# Mutating a nanobody against UVS.2

One glutamate stands out on the peptidase M12A domain of UVS.2, an embryonic protein from Xenopus laevis: it sits among histidines in the classic zinc-protease motif. That domain is our target, and the binder is a nanobody.

Target sequence: SAINDARFLWPKSADGIVPVPYNLSYSYNADQLALFKKAIQEFEALTCVRFVPWTTEVNFLNIMSNGGCGSLIGKNGGAQRLELDANGCMNMGIIQHELNHALGFYHEQNRSDRDDYVIIHTENIIPDFLKMFEKYNTNNLGIEYDYASVMHYSRYHYSINGDITIEPKPDPNVPIGQRDGLSILDISKINKLYECN

Starting nanobody: QVQLVESGGGLVQPGGSLRLSCAASGRILEYNDMNWVRQPPGKGLEWVSGISSSDGSTTYADSVEGRFTIIRDNDKKMVYLQMTSLKTEDTAVYYCARTLYDARGFSYEGQGTQVTVSS

This is the structural model for those sequences.
């Protein structure tokens, strides 16, 4: 779940919201912009987090299109890249996934307790990506493991041979890897981490 | 504020050596895999070397392996690139960068430091 160091969290303003400035450094088309706006509005509707257009703030997300989808974890200081490639990342769940990284969230299967919930089949993982399946010392916020999290990998993610890399347990058929959008527990985690009322 | 600042570039002859420095602010090195990337004249960014925040393991592009060494000093908040046996094709602006989570992209913010290898 979350990074276990509060210095990587975006600060709460006096009025109880968490503003996260962003700049779109790529000229996305009208449909892509509408999708991005819809994605950030869900954070606003359901949490105290507010993605706001950057003006003069020192710390902000510099959103770019450069062949991939990716983010740093939490607030890292200064301008920080968040990549949403126009040709592959303009999907509601993918946008929200990367924004959730920027709020301080790891992948669900990187949870310190993940081995109670999934089996990682390292023999089936492309060697260069083995580190993406490491456990971190996460702040799990007292919230249960969420197979439906937008932050959860699919069962075949980074497979070298087409075989399963992540197997839920005890039922291996539990759905994982959805990119439709923030789950109920994803929202609960944001609200708990940032102490939204 | 700029969180990664590169220095140490210069003009060297082929076969020469140079050490690049990257000063990191805050706890960047504690939580981020660090990389050197370079931009040769008229070309895009090219990954050079990386060092893991978790176990200190190092990786290198094929073109520099055996010649370049990446070094991290968490106490001094520094990352170095020790370059030896320099070739003209090593001419580039070198940037210190953090690995983006998920996509093997990079986050960099400094001006970079110019390395020119010319006789």
């Amino acid at each position: 779940s979350a990074i276990n160091d509060a210095r990587f969290l975006w600060p709460k303003s006096a009025d109880g919201i968490v503003p996260v400035p962003y700049n779109l450094s790529y000229s996305y088309n009208a449909d892509q912009l509408a999708l991005f706006k819809k994605a950030i509005q869900e954070f606003e509707a359901l949490t105290c987090v507010r993605f706001v257009p950057w003006t003069t703030e020192v710390n902000f997300l510099n959103i770019m299109s450069n062949g991939g989808c990716g983010s740093l974890i939490g607030k890292n200081g200064g301008a920080q890249r968040l990549e949403l490639d126009a040709n592959g990342c303009m999907n509601m769940g993918i946008i929200q996934h990367e924004l959730n990284h920027a709020l301080g969230f790891y992948h669900e299967q990187n949870r310190s307790d993940r081995d109670d919930y999934v089996i990682i089949h390292t023999e089936n993982i492309i060697p260069d990506f083995l580190k993406m399946f490491e456990k971190y010392n996460t702040n799990n916020l007292g919230i249960e493991y969420d197979y439906a999290s937008v932050m959860h990998y699919s069962r075949y993610h980074y497979s070298i041979n087409g075989d399963i890399t992540i197997e839920p347990k005890p039922d291996p058929n539990v759905p994982i890897g959805q990119r439709d959008g923030l789950s109920i527990l994803d929202i609960s985690k944001i609200n708990k981490l940032y102490e939204c009322n | 504020q700029v969180q990664l600042v590169e220095s140490g570039g210069g003009l060297v002859q082929p076969g020469g050596s140079l050490r690049l420095s990257c000063a990191a602010s805050g706890r960047i090195l504690e939580y981020n895999d660090m990389n050197w990337v370079r931009q040769p004249p008229g070309k895009g960014l090219e990954w050079v070397s990386g060092i893991s925040s978790s176990d200190g393991s190092t990786t290198y592009a094929d073109s520099v392996e055996g010649r370049f060494t990446i070094i991290r000093d968490n106490d001094k908040k520094m990352v170095y690139l020790q370059m030896t046996s320099l070739k003209t094709e090593d001419t580039a602006v070198y940037y210190c960068a953090r690995t983006l989570y998920d996509a093997r992209g990079f986050s960099y913010e400094g001006q970079g430091t110019q390395v020119t290898v010319s006789s």

Every structure and every shift in binding here is computed, not measured. At each step, a script makes one mutation in the parent, the best design so far. Numbering runs sequentially along each chain, without an antibody scheme.

## Step 1: Y to R at position 108

The binder's Y108 rests against target R81 and hydrogen-bonds to it. Does the nanobody attach better with arginine?

Result: No, it is predicted to attach less well. No reliable pose emerges, perhaps because the two arginines repel.

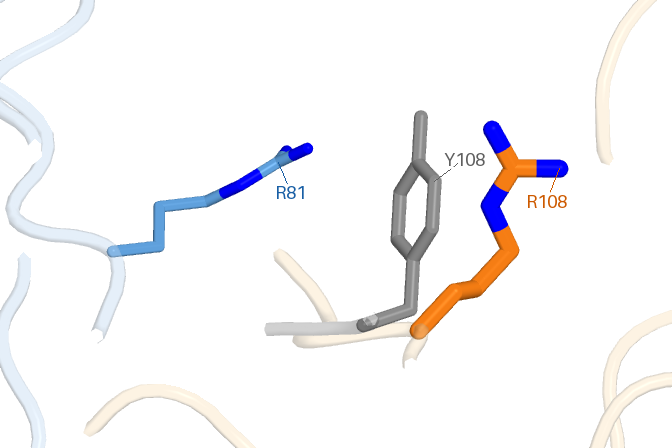
Y to R at position 108, with the old side chain gray, the new one orange and target R81 blue. Each close-up shows one of several predicted models, with close polar atoms joined by dashes; the text goes by what most predictions agree on, which may be fewer bonds.

## Step 2: L to V at position 100

In the binder's third binding loop, CDR3, L100 nestles against target S71, L72, R81 and E83. Does valine bring stronger binding?

Result: No, predicted binding weakens. The pose is uncertain, but valine may be too short to span this patch.

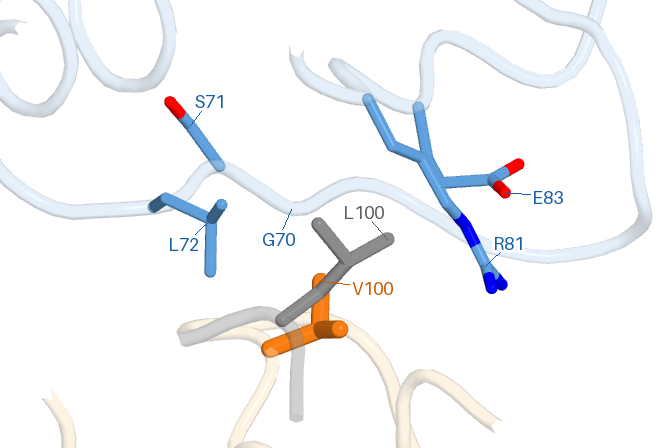
L to V at position 100, with target S71, L72, R81 and E83.

## Step 3: D to P at position 33

The binder's D33 forms a salt bridge with target K131. Would skipping proline here mean missing a better binder?

Result: No, computed binding declines, and the placement is unclear. Proline removes the charge and restricts the backbone; either could hurt.

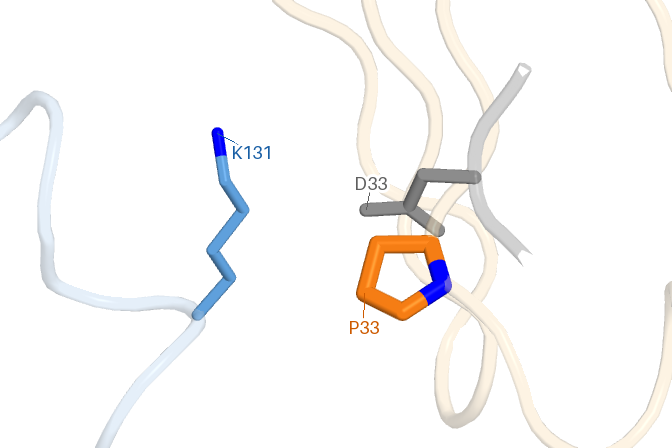
D to P at position 33, with target K131.

## Step 4: E to N at position 30

E30, in the binder's CDR1 loop, has no lasting contact with the target. Does asparagine help the nanobody attach?

Result: Yes, it is predicted to attach better, and this becomes the parent. N30 makes no lasting contact either, so contacts do not explain the gain.

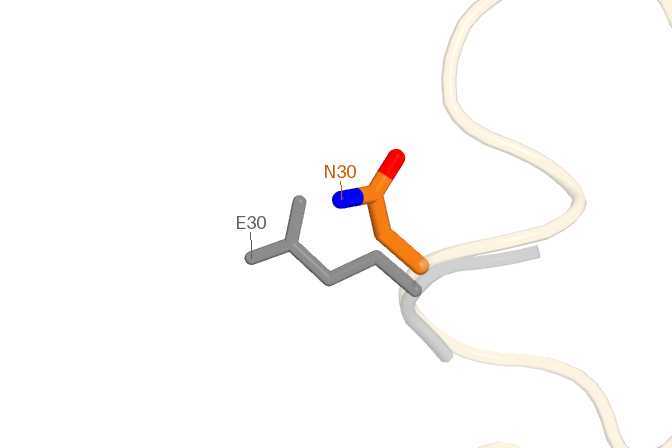
E to N at position 30, with no target residue close enough to draw.

## Step 5: F to Y at position 106

The binder's F106 makes a backbone hydrogen bond to target R81. Does tyrosine strengthen binding?

Result: No, modelled binding roughly matches the parent's, so phenylalanine stays. The bond persists, plausibly because it does not depend on the side chain.

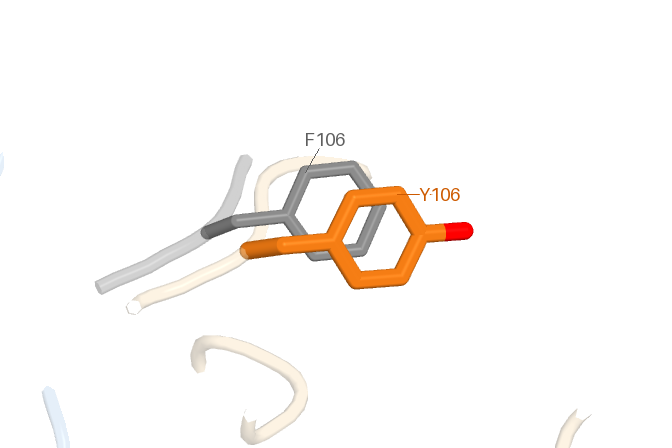
F to Y at position 106, with no target residue in drawing range.

## Step 6: S to Y at position 107

The binder's S107 lies against target L72. Would passing over tyrosine cost us a better binder?

Result: No, predicted binding falls sharply. There is no dependable pose, and the ring may simply be too bulky.

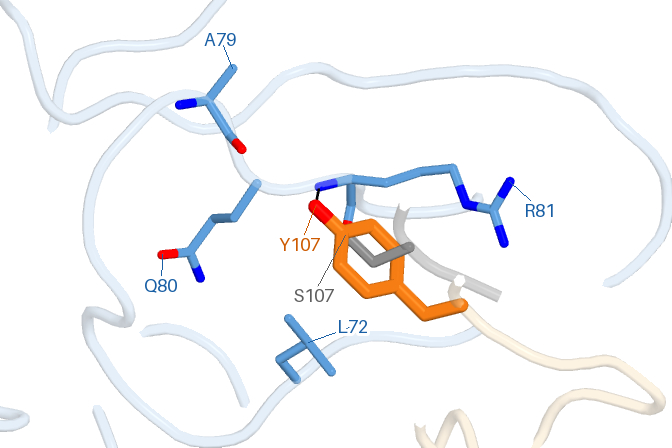
S to Y at position 107, with target L72, A79, Q80 and R81.

## Step 7: I to N at position 28

I28, in the binder's CDR1, only grazes target N76. Does the nanobody attach better with asparagine?

Result: No, it is expected to attach less well. Asparagine grazes the same residue, but neighboring binder R27 loses its salt bridge to target D5, suggesting an indirect cost.

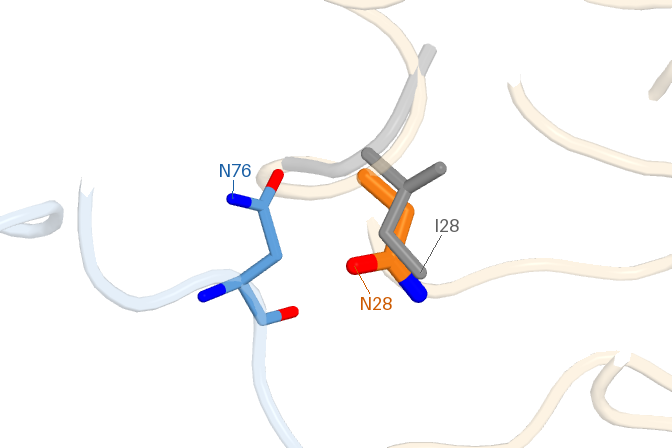
I to N at position 28, with target N76.

## Step 8: S to G at position 107

Glycine removes the side chain of binder S107, which touches target L72. Does stronger binding follow?

Result: No, computed binding weakens greatly, with no convincing pose. Lost packing or a floppier backbone could be responsible.

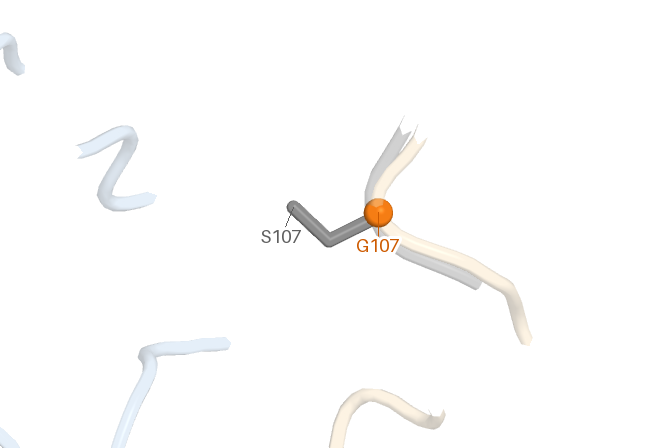
S to G at position 107, with the old binder laid onto the new pose.

## Step 9: R to D at position 27

The binder's R27 forms a salt bridge with target D5 and leans on F8 and the similarly charged R7. Would leaving out aspartate mean missing an improvement?

Result: No, predicted binding drops steeply, and the pose is unresolved. Facing target D5 with another negative charge probably outweighs any attraction to R7.

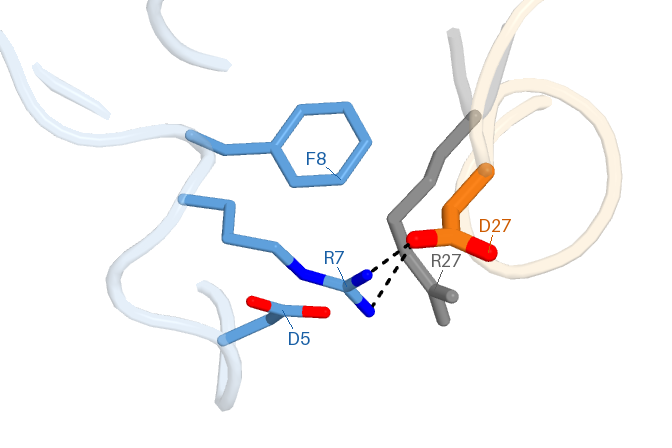
R to D at position 27, with target D5, R7 and F8.

## Step 10: Y to K at position 31

The binder's Y31 covers target I3, D5 and F8, and hydrogen-bonds to D5. Does lysine make it attach better?

Result: No, modelled attachment is far poorer, without a trustworthy pose. A positive charge apparently cannot replace the ring on this partly hydrophobic patch.

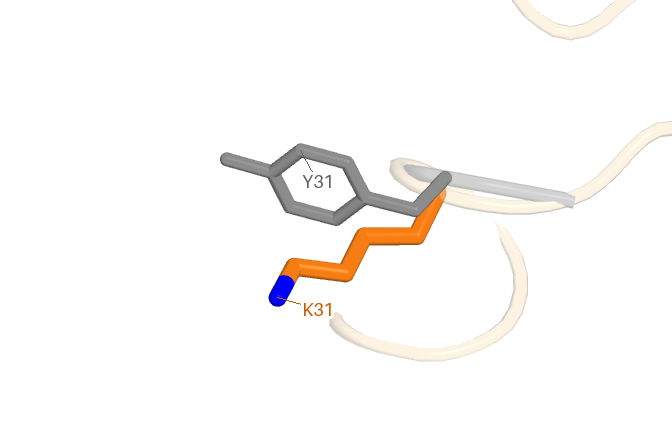
Y to K at position 31, with the old binder overlaid on the new pose.

## Step 11: Y to S at position 101

The binder's Y101 pairs backbones with target S71, hydrogen-bonds to N110, and touches target I73, H101, Y106, H107 and Y136. Does serine bring stronger binding?

Result: Yes, stronger binding is predicted, and serine joins the parent. It keeps the backbone pairing and target H101 contact, adding hydrogen bonds to the S71 backbone and E98, the motif's glutamate. Binder D102 also stops crowding the like-charged E98, though it loses bonds to target H97 and H101. A better polar fit may outweigh the lost packing.

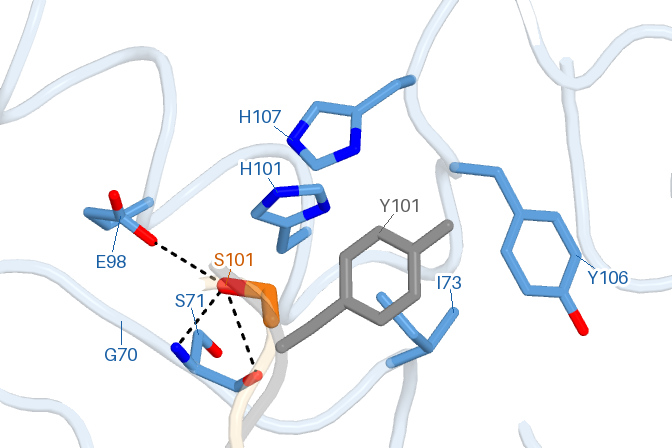
Y to S at position 101, with target S71, E98, H101 and H107.

## Step 12: I to T at position 28

The binder's I28 now brushes target F8 and N76. Would dropping threonine mean losing a better binder?

Result: No, computed binding declines. Threonine settles against target F8, but binder R27 again loses its salt bridge to D5. Isoleucine may help position that arginine.

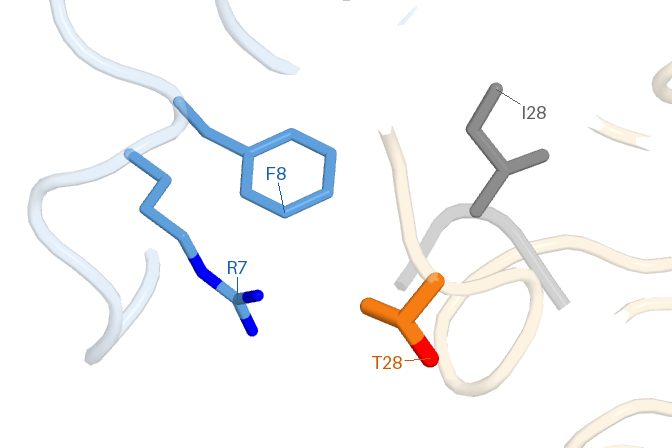
I to T at position 28, with target R7 and F8 and the old binder laid onto the new pose.

## Step 13: S to N at position 54

S54, in the binder's CDR2 loop, hydrogen-bonds to target E134. Does the nanobody attach better with asparagine?

Result: Yes, predicted attachment improves, and the mutation is carried forward. Asparagine keeps the bond and also reaches target Y136, the likely source of the gain.

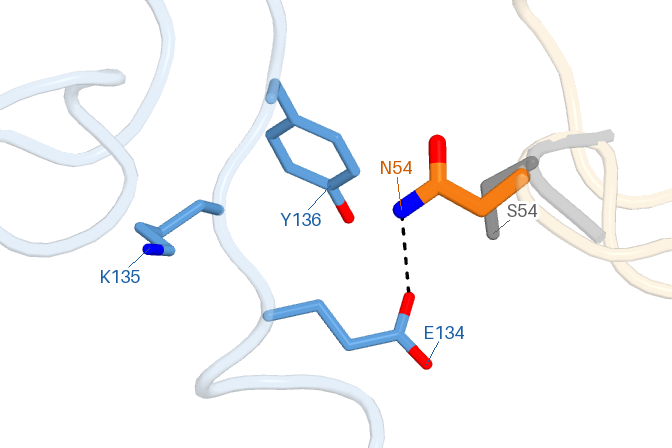
S to N at position 54, with target E134, K135 and Y136.

## Step 14: S to Y at position 101

In this parent, binder S101 hydrogen-bonds to target S71, E98 and H101. Does restoring tyrosine strengthen binding?

Result: No, modelled binding weakens. The ring regains its broad packing but lacks the bonds to target E98 and H101, which seem to matter more.

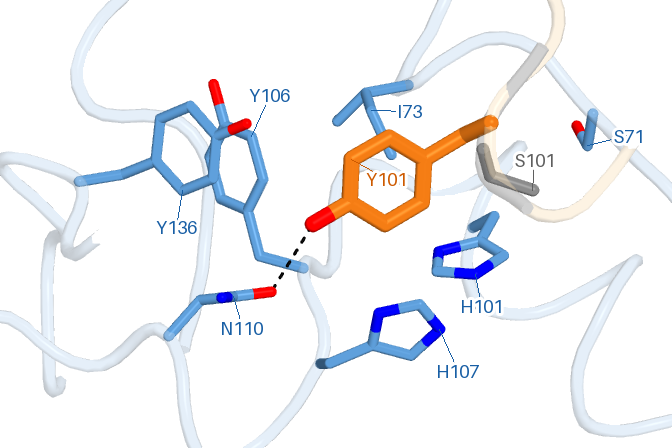
S to Y at position 101, with target I73, H101, Y106, H107 and Y136.

## Step 15: S to T at position 101

Threonine adds a methyl group to the binder serine that bonds with target S71, E98 and H101. Would skipping it mean missing a gain?

Result: No, predicted binding is about the same, so serine stays. Threonine preserves those bonds, suggesting that the shared hydroxyl counts for more than its extra packing against target S71 and I73.

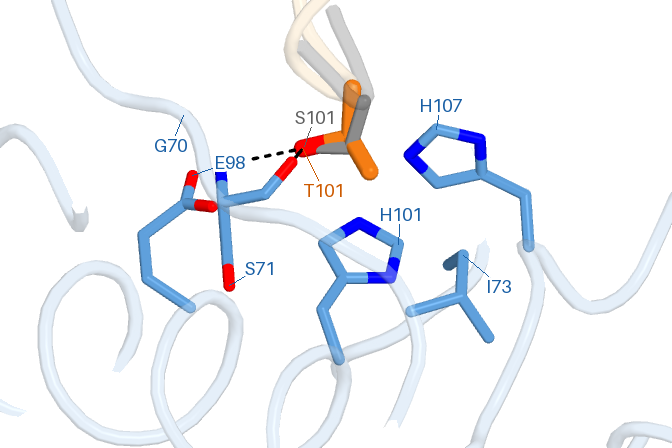
S to T at position 101, with target S71, I73, E98 and H101.

## Step 16: I to Y at position 28

The binder's I28 makes only glancing contact with target F8 and N76. Does tyrosine improve attachment?

Result: No, computed attachment is much worse. The nanobody cannot be placed reliably; a large ring might distort the loop.

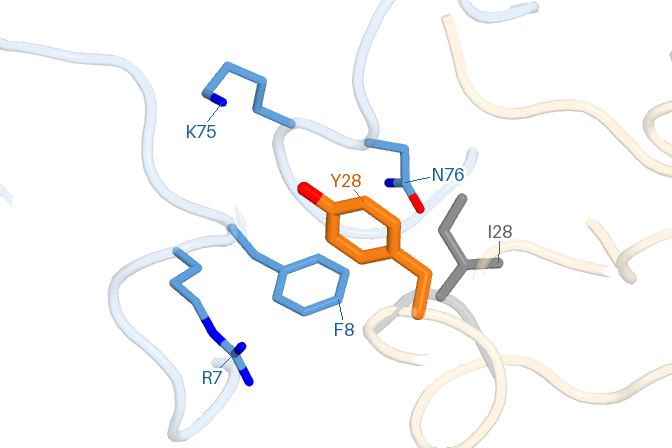
I to Y at position 28, with target R7, F8, K75 and N76.

## Step 17: S to Q at position 101

Glutamine puts a longer polar side chain where binder S101 meets target S71, E98 and H101. Is binding stronger?

Result: No, it is predicted to weaken. Glutamine keeps the backbone pairing and touches target I73 and H101, but loses the bonds to E98 and H101. Polarity alone appears insufficient.

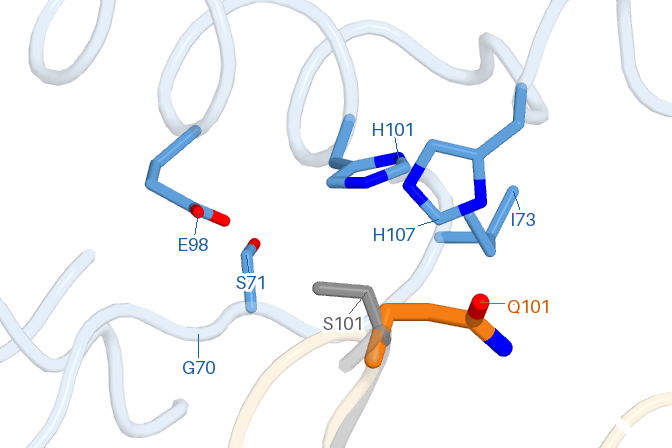
S to Q at position 101, with target S71, I73, E98 and H101.

## Step 18: S to Y at position 107

The binder's S107 now touches both target L72 and R81. Would omitting tyrosine in this parent mean overlooking a better binder?

Result: No, expected binding again falls steeply, with no clear pose. Together with glycine's outcome, this suggests a snug fit for serine.

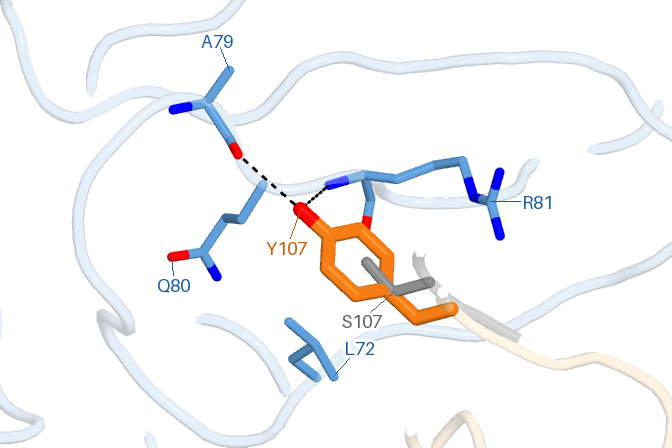
S to Y at position 107, with target L72, A79, Q80 and R81.

## Step 19: R to L at position 104

R104, in the binder's CDR3, just skims target Y158. Does the nanobody attach better with leucine?

Result: No, it is predicted to attach far less well. Leucine meets target F129, but binder N54 loses its bond to target E134, and binder L100 its contact with E83. The interface may shift, though contacts do not fully explain so large a drop.

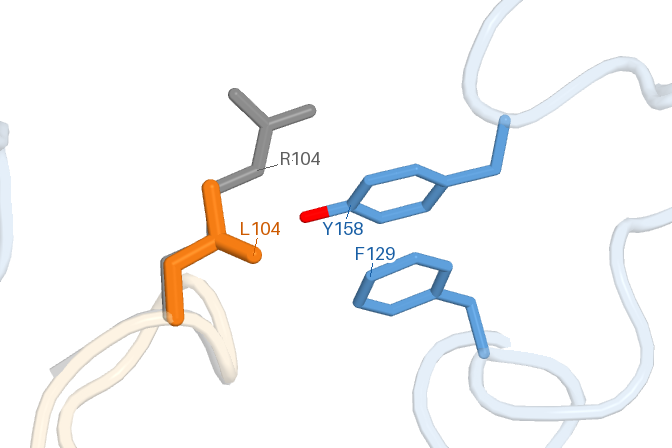
R to L at position 104, with target F129 and Y158.

## The final design

The best design comes from step 13 and combines E to N at position 30, Y to S at position 101 and S to N at position 54. Its predicted binding is far better than the starting nanobody's, with moderate confidence in the modelled interface.

Final sequence: QVQLVESGGGLVQPGGSLRLSCAASGRILNYNDMNWVRQPPGKGLEWVSGISSNDGSTTYADSVEGRFTIIRDNDKKMVYLQMTSLKTEDTAVYYCARTLSDARGFSYEGQGTQVTVSS

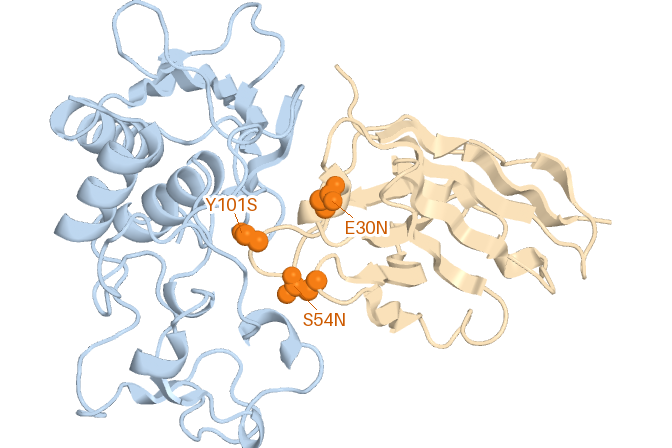
The final complex, with the target pale blue, the binder pale orange and the mutated side chains as orange spheres.

## What this target wants

The predictions favor a small hydroxyl side chain at binder position 101, serine or threonine, that can hydrogen-bond to target E98 and H101. Nearby, they favor leucine at 100 and serine at 107 against target L72, and retaining arginine at 104.

In the other loops, they favor arginine at 27 and tyrosine at 31 for the target's D5 and F8 patch, and asparagine at 54 for its E134 and Y136. Isoleucine at 28 and asparagine at 30 are preferred despite little direct contact.

They disfavor tyrosine or glutamine at 101, tyrosine or glycine at 107, valine at 100, proline at 33, and like charges facing target D5 or R81.